Researcher: The target is the DUF6318 domain-containing protein from Sediminihabitans luteus.

Target sequence: MLATGGCTGGGAAQGAASPPASSAPTVSGSSEPTATTVTPTPAATPTATGTAVKPVRPADLDRTDARGAEAAATYFLELYPYVMATGDTAEWDAMTFEKTCEFCTKISDAALAYSAGGKSVTGGDVHLGAVERLSKDSLTGIYPVRVNIRQDDSTLLDSSGSTIQVLEGISSTLIVETVRDDTGWLVAAVSVDA

Starting nanobody sequence: QVQLVESGGGLVQPGGSLRLSCAASRSISSFILVGWYRQAPGKERESVASHDFLGKIHYADSVKGRFTISRDNAKNTVYLQMNSLKPEDTAVYYCTTLKSVVSRESWGQGTQVTVSS

Predicted complex (target, then binder):
């Protein structure tokens, strides 16, 4: 996963580089700063691994403040390997503000295309590093969250389990722009922090 | 990068009306915010009206009830209808758009509105 993951979008027909090889973040909660950390309660939630195990929703997702935004941003990024591995985009889509978040919709489209084609993605563990809450935008109510990520290499498999492609992992800093409405937290944009 | 061109300014008497237009060089439908700011001589730029991606509209207290922001995504155009104009509305009016709250806003060159008898 790369912040801009989608140089090509993710059609199975590409035969080459992407599923959005360029999307999503790395570091486990084990690198948490003492003062303000990504998620207060998931007890050492495993690094997102590209397995069939869905990440646990953090309790802080119920908050309406910047700590809730941080939890939403990190949880969203941890969903990425699960979504790519399973094609289960329900939680990702529910947290996506489709109109503005091109990154979000490209990932969902790629995951669905792979699943529909009988393809799967393994590997691609996401490790989250430093997480920083940036200043809330008073006009829009957006809470931007800066997240350092490292994603392991991943493997795209066909329906027989044969390797189609190895996709290189990435290290990047992402800005996840979150907003809360009456349905919960939504991701309005994800971009690379250059 | 998006380019913005404001038009529709001019000289008008108190109580009059003007409609400002802001033409964008590319689609504005996915922008997080579109808006209007103004700057009077010797004063800081202030927000006049904004329309965000959630459909929320904000107006400065000084213009509420008199000004209306709207947009036409098909024409990539943002409008500001200004009614019941007052001398204190005299300013250069700027259109702005942004795709990200952490990145630089795009601004137009501005259009002068002068309310004077």
């Amino acid at each position: 996963m790369l912040a801009t993951g989608g140089c090509t979008g993710g059609g199975a027909a590409q035969g080459a580089a992407s599923p959005p090889a360029s999307s999503a973040p790395t570091v486990s909660g084990s690198s948490e700063p003492t003062a303000t950390t990504v998620t207060p309660t998931p007890a050492a939630t495993p690094t997102a691994t590209g397995t069939a195990v869905k990440p646990v929703r953090p309790a802080d997702l119920d908050r309406t403040d910047a700590r809730g935004a941080e939890a939403a941003a990190t949880y969203f990024l941890e969903l990425y390997p699960y979504v790519m591995a399973t094609g289960d985009t329900a939680e990702w889509d529910a947290m996506t503000f489709e109109k503005t978040c091109e990154f979000c919709t490209k990932i969902s489209d790629a995951a669905l295309a792979y699943s529909a084609g009988g393809k799967s993605v393994t590997g691609g563990d996401v490790h989250l590093g430093a997480v920083e809450r940036l200043s809330k935008d008073s006009l829009t109510g957006i809470y931007p969250v800066r997240v350092n990520i490292r994603q392991d290499d991943s493997t795209l498999l066909d329906s027989s389990g044969s390797t189609i492609q190895v996709l290189e992992g990435i290290s990047s800093t992402l800005i996840v722009e979150t907003v809360r409405d009456d349905t919960g937290w939504l991701v309005a944009a994800v971009s690379v922090d250059a | 990068q998006v380019q913005l061109v404001e038009s529709g300014g001019g000289l008008v008497q108190p109580g009059g009306s003007l409609r400002l237009s802001c033409a964008a060089s590319r689609s504005i439908s996915s922008f997080i915010l579109v808006g209007w700011y103004r700057q009077a001589p010797g004063k800081e730029r202030e927000s006049v009206a904004s329309h965000d991606f959630l459909g929320k509209i904000h107006y400065a207290d000084s213009v509420k009830g008199r000004f209306t922001i709207s947009r036409d995504n098909a024409k990539n155009t943002v409008y500001l209808q200004m009614n019941s104009l007052k001398p204190e509305d005299t300013a250069v009016y700027y259109c702005t758009t942004l795709k990200s709250v952490v990145s630089r806003e795009s601004w137009g060159q501005g259009t002068q509105v002068t309310v004077s008898s």

Modeller: All structures and binding effects here are computational predictions, not experimental measurements.

Researcher: Numbering each chain sequentially, what does S50->R in the binder's CDR2 do?

Modeller: It is predicted to be neutral. S50 only grazes the target's L139, whereas the longer arginine packs against it. That added contact brings no clear advantage, so the baseline keeps serine.

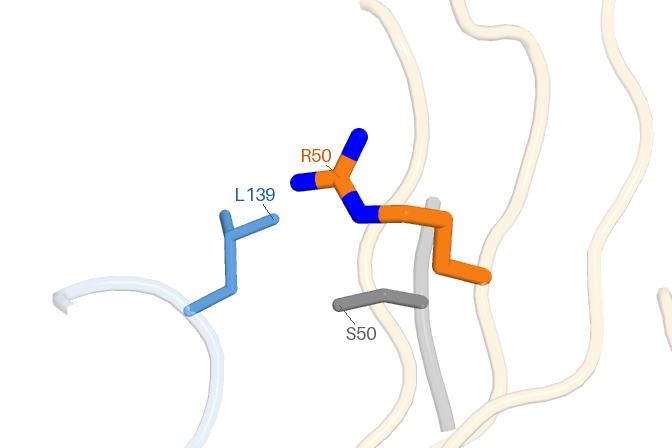
S50->R beside target L139, with the old side chain gray, the new one orange and the target residue blue. Here and below, any dashes link polar atoms that lie close in one sampled model; the description keeps to bonds found in a majority of the models.

Researcher: What about L54->I, also in CDR2?

Modeller: That mutant ranks lower and is dropped. L54 rests against F97 in a target loop, but with isoleucine the binder has no reliable placement. Moving the side chain's branch closer to the backbone may spoil the local fit, though there are no new contacts to check that against.

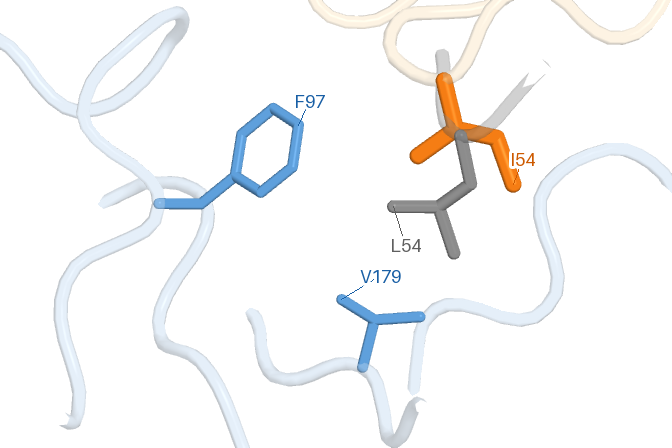
L54->I with target residues F97 and V179.

Researcher: How does V101->F in CDR3 fare?

Modeller: It is expected to hurt, so valine stays. V101 nestles against the target's D137, I142 and P144, and makes a backbone hydrogen bond to target E177. The mutant's pose is uncertain. A rigid aromatic ring may simply be too bulky for this site.

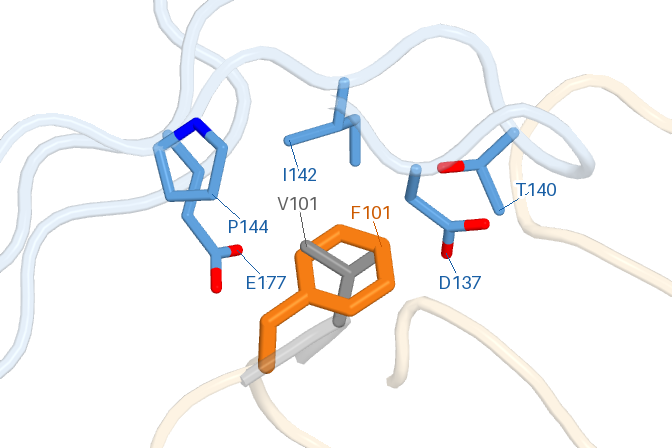
V101->F among target residues D137, I142, P144 and E177.

Researcher: And next door, S100->D?

Modeller: The modelled interaction gets weaker, and serine is retained. S100 hydrogen-bonds to E177 on a target strand, while the aspartate mutant cannot be placed with confidence. Replacing a hydroxyl donor with a negative charge beside a glutamate plausibly turns an attraction into a repulsion.

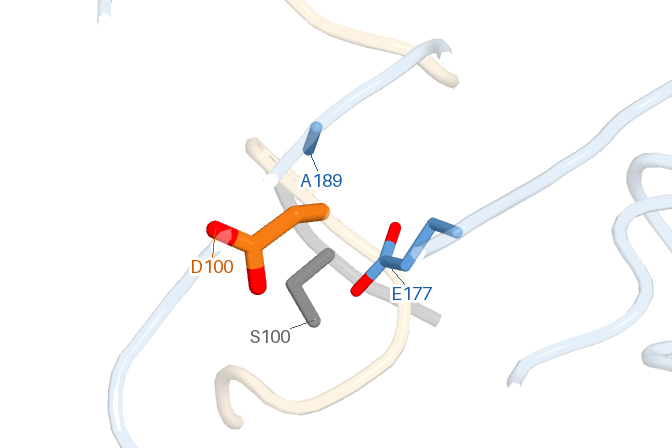
S100->D near target residues E177 and A189.

Researcher: What happens with F53->H and L54->V together in CDR2?

Modeller: The pair is predicted to be deleterious and is not kept. F53 covers a largely hydrophobic target patch made of F97, T100, I142, V179 and A188, with L54 also leaning on F97. No dependable pose emerges for the mutant. The smaller, more polar histidine probably suits that patch less well, but its effect cannot be separated from the valine's.

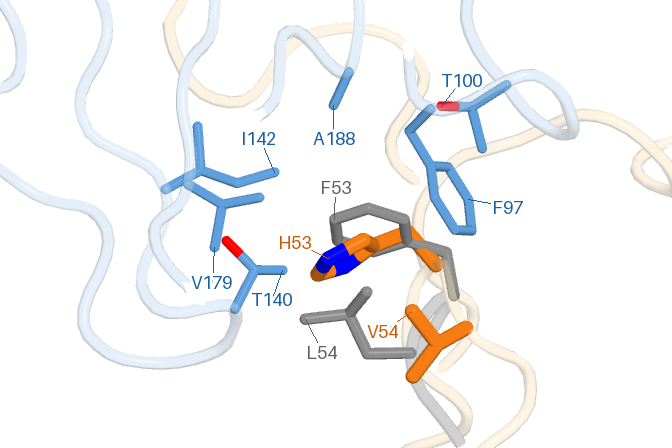
F53->H and L54->V with target residues F97, T100, I142, V179 and A188.

Researcher: What does L54->Q do?

Modeller: It is predicted to boost binding, and this mutant becomes the baseline. The binder shifts its pose, and where leucine packed on target F97, glutamine lightly brushes T140, V179 and D181. An amide may be more comfortable near the polar T140 and D181, but such faint contacts do not explain the gain well. It may come from the overall shift.

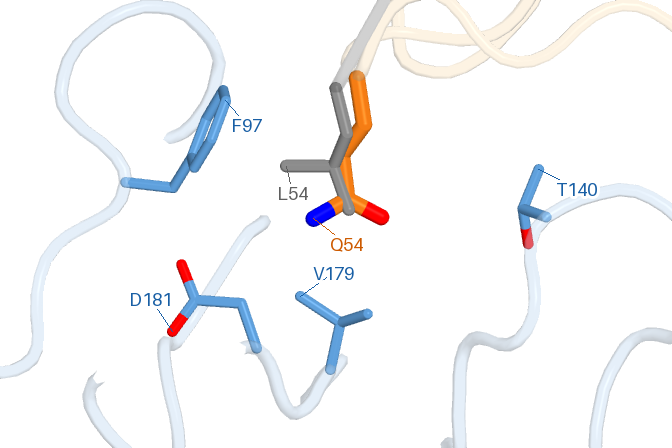
L54->Q with target residues F97, T140, V179 and D181.

Researcher: How about S29->K in CDR1 combined with K56->L in CDR2?

Modeller: That mutant ranks far lower, leaving the baseline as it is. Both original residues are peripheral: S29 just reaches the target's K99, and K56 skims its L139. The mutant has no trustworthy pose. The new lysine could be repelled by target K99, or losing the binder's K56 could matter, and the pair does not tell us which.

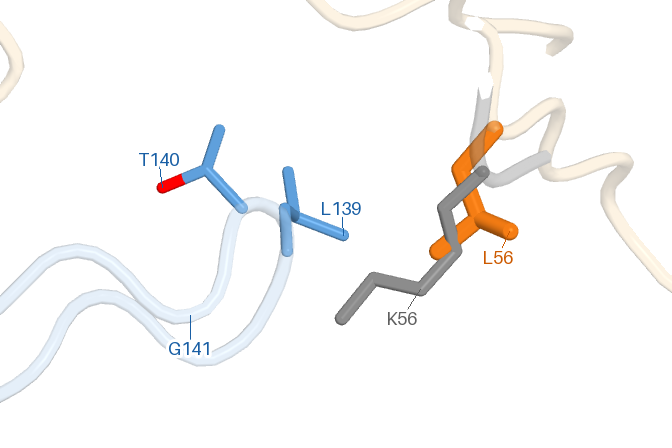
K56->L near target residues L139, T140 and G141.

Researcher: And D52->S in CDR2 with E105->P in CDR3?

Modeller: The modelled interaction gets much stronger, and both mutations enter the baseline. D52 packed on target T140, while the smaller serine only grazes L139 and T140. Binder position 105 has no lasting target contact as either glutamate or proline.

Elsewhere, new packing appears between binder I32 and target T140, binder Q54 and target V179, and binder V101 and target E177. The binder's K99 loses its salt bridge to target E102, and its V102 comes away from target P144. Removing acidic residues may suit a site bearing D137, E177 and D181, serine may let the binder settle closer, and proline may stiffen CDR3. These are inferences, and neither mutation can take the credit alone.

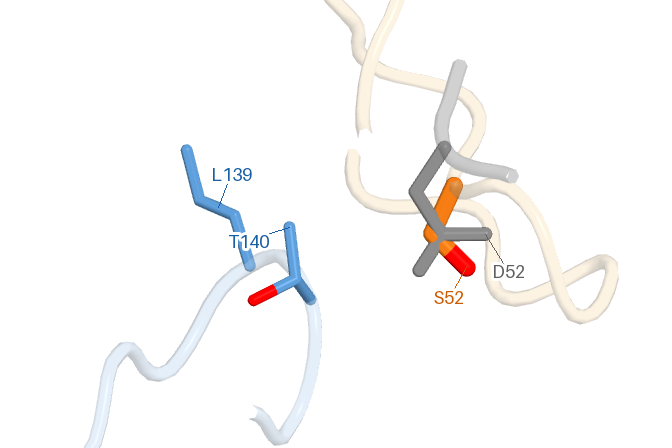
D52->S beside target residues L139 and T140.

Researcher: What is the effect of V101->L in CDR3?

Modeller: It is expected to help, and leucine is carried forward. Like valine, it packs against the target's D137, I142, P144 and E177 and keeps the backbone hydrogen bond to E177. With the same partners, its extra carbon presumably fills the space better, without the bulk of phenylalanine. Meanwhile, binder S52 settles onto target T140, and binder S100 loses its hydrogen bond to E177.

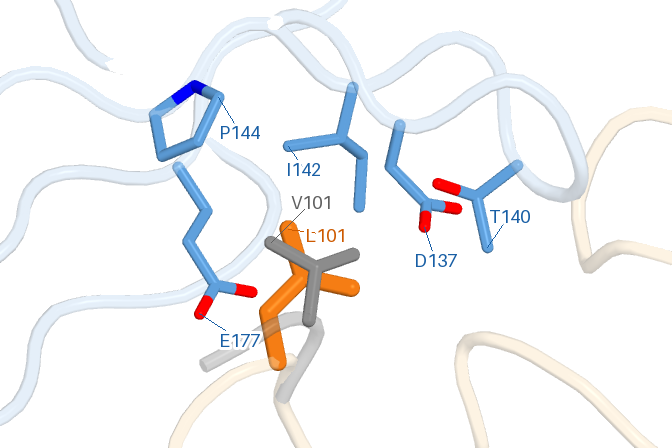
V101->L among target residues D137, I142, P144 and E177.

Researcher: How does S100->I compare with that baseline?

Modeller: It is predicted to diminish binding sharply, so it is set aside. S100 now makes only glancing contact with the target's E177, A189 and S191. Isoleucine packs on A189, and binder V102 gains a backbone hydrogen bond to E177, but binder S52 loses its packing on target T140. Those changes hardly account for so large a drop. Since aspartate also ranked lower, a small, uncharged polar residue seems to fit best beside E177.

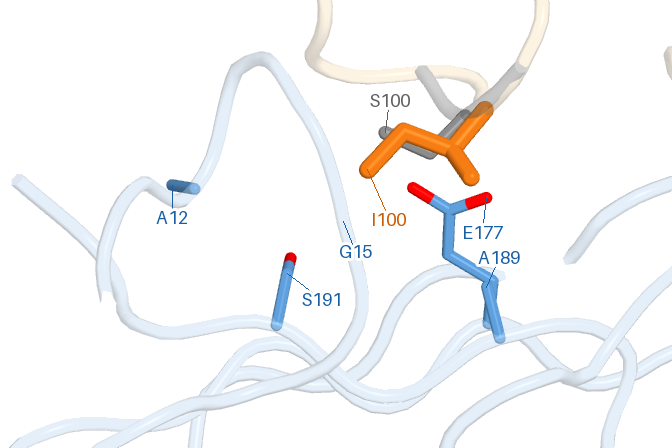
S100->I with target residues including E177, A189 and S191.

Researcher: What does S50->R do in the current background?

Modeller: Here it ranks lower, and S50 remains. Arginine again turns a light touch on target L139 into packing, and binder S52 also packs on L139. However, binder I32 loses its packing on target T140, as does binder L101 on target P144. Leaning toward L139 may draw the binder off more useful contacts, which would explain why a once neutral mutation now carries a cost.

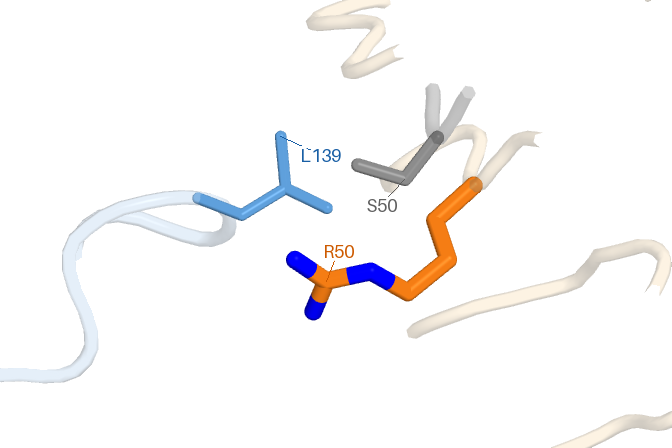
S50->R next to target residue L139.

Researcher: What about S52->T and F53->W together in CDR2?

Modeller: They are expected to hurt badly, and neither is kept. In the baseline, S52 sits against target T140 and F53 spans the patch around target F97, I142 and V179. The mutant's placement is too uncertain to read contacts from. Enlarging adjacent side chains may overcrowd a close fit, though either could be responsible.

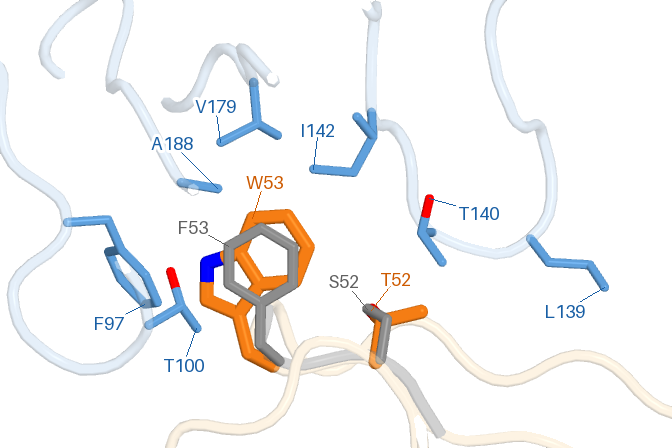
S52->T and F53->W with target residues including F97, T140, I142 and V179.

Researcher: And Q54->V?

Modeller: The ranking hardly moves, so glutamine stays. In this baseline Q54 packs against the target's F97 and V179, while the shorter valine only brushes F97, T140 and V179. Close packing at binder position 54 appears to contribute little in this background.

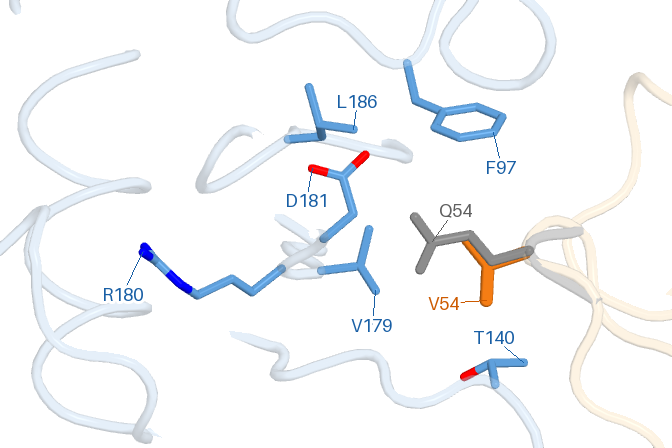
Q54->V with target residues including F97, T140 and V179.

Researcher: How does L101->M in CDR3 turn out?

Modeller: The modelled interaction gets much weaker, and leucine is retained. Methionine preserves the packing on target D137, I142 and E177, along with the backbone hydrogen bond, but loses P144. Binder I32 also comes off target T100, while binder V102 picks up target S191. The flexible, unbranched chain probably fills this site less snugly than leucine, suggesting that shape matters as well as hydrophobicity.

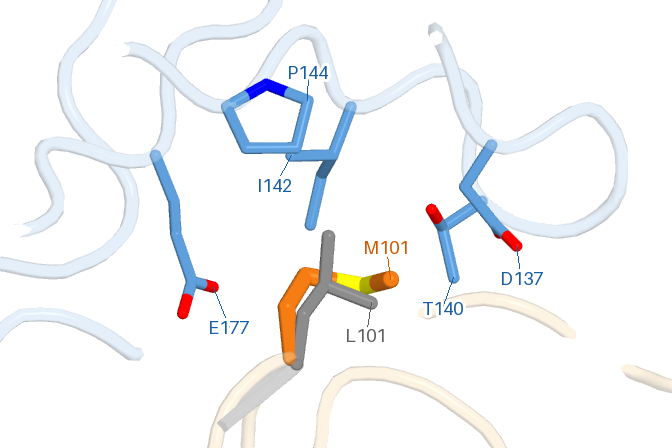
L101->M among target residues D137, I142, P144 and E177.

Researcher: What does I32->Y in CDR1 do?

Modeller: It is predicted to be strongly deleterious, so the baseline keeps isoleucine. I32 lies against the target's T100, T140 and I142. Tyrosine keeps those partners, extends to E177 and A188, and hydrogen-bonds to E177, while binder S52 loses its packing on T140. The contacts alone do not explain the result. The large ring might strain the surrounding fit, or shielding E177 from water might cost more than the hydrogen bond repays.

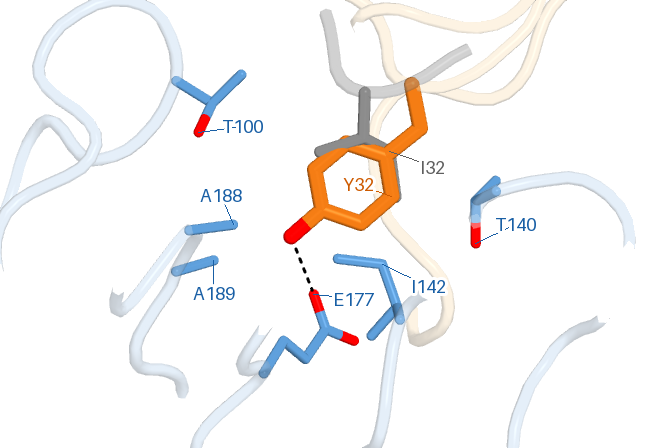
I32->Y with target residues T100, T140, I142, E177 and A188.

Researcher: What happens with Q54->L, which restores the starting residue?

Modeller: It is predicted to be neutral, and Q54 stays in the baseline. Leucine and glutamine both pack on the target's F97 and V179. Glutamine's earlier advantage therefore seems to depend on context, perhaps because the mutations adopted since then hold the pose with either residue.

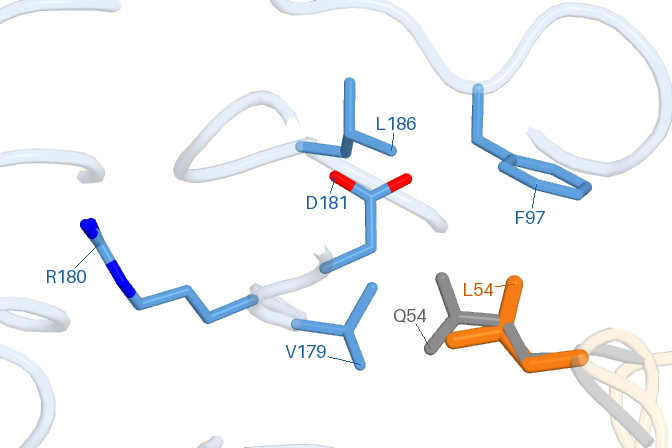
Q54->L with target residues including F97, V179 and D181.

Researcher: And S50->G with S52->T, both in CDR2?

Modeller: That mutant ranks much lower and is discarded. Glycine gives up the faint contact S50 had with target L139. Threonine merely skims target L139 and T140, where S52 packed on T140. Glycine may loosen the backbone, and threonine's extra methyl may prevent a close approach. Both mutants containing T52 fall far behind, which casts suspicion on it, but neither isolates it.

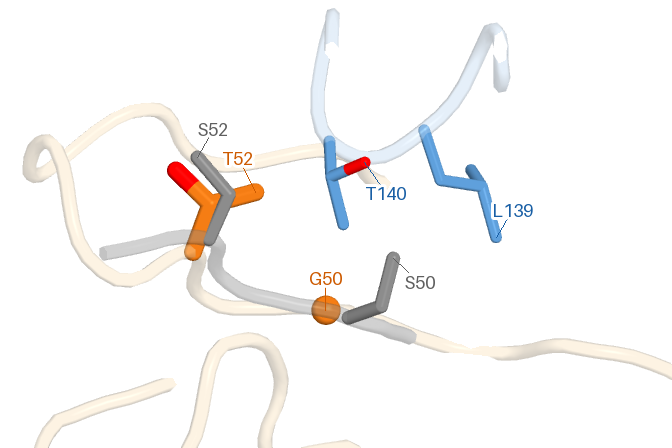
S50->G and S52->T beside target residues L139 and T140.

Researcher: Which design ranks highest overall?

Modeller: The one carrying D52->S, L54->Q, V101->L and E105->P. It ranks far higher than the starting nanobody, and its interface is predicted with confidence.

Its sequence is: QVQLVESGGGLVQPGGSLRLSCAASRSISSFILVGWYRQAPGKERESVASHSFQGKIHYADSVKGRFTISRDNAKNTVYLQMNSLKPEDTAVYYCTTLKSLVSRPSWGQGTQVTVSS

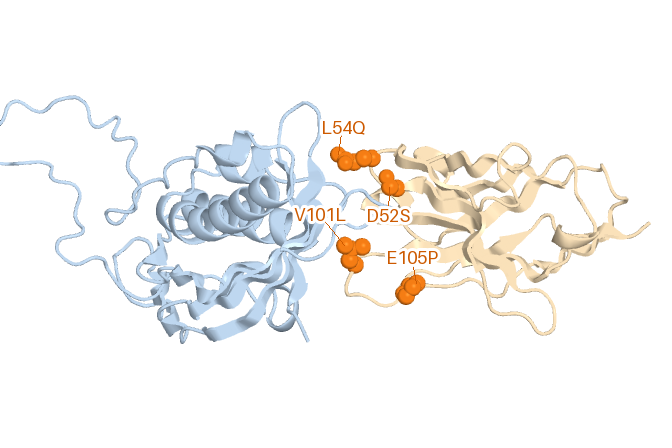
The final complex, with the target pale blue, the binder pale orange and the side chains that differ from the start as orange spheres.

Researcher: So what does this target want from a binder?

Modeller: The predictions favor closely fitted hydrophobic side chains around the target's I142. The binder supplies isoleucine at 32, phenylalanine at 53 reaching across to target F97, V179 and A188, and leucine at 101 against target P144, with a backbone hydrogen bond to E177. At 101, leucine ranks above valine, while methionine and phenylalanine each fall below the residue they replace.

Around that core, they favor small, uncharged serines at binder positions 50 and 52, beside the target's L139 and T140 loop, and at 100, beside target E177. The benefit of S52 is seen only together with P105. Binder position 54 accepts glutamine, leucine or valine in the final background, although it is more sensitive in the starting one.

Other binder residues support the interface but are never varied: L33 packs on target L139 and T140, H58 packs on L139 and hydrogen-bonds to the backbone of target S138, and V102 rests on target I175.

The predictions argue against aspartate or isoleucine at binder position 100, tyrosine at 32 and arginine at 50. On the weaker evidence of paired mutations, they also discourage replacing F53, placing threonine at 52, or combining K29 with L56. Throughout, they favor preserving the fit of the core over adding contacts with a bigger side chain.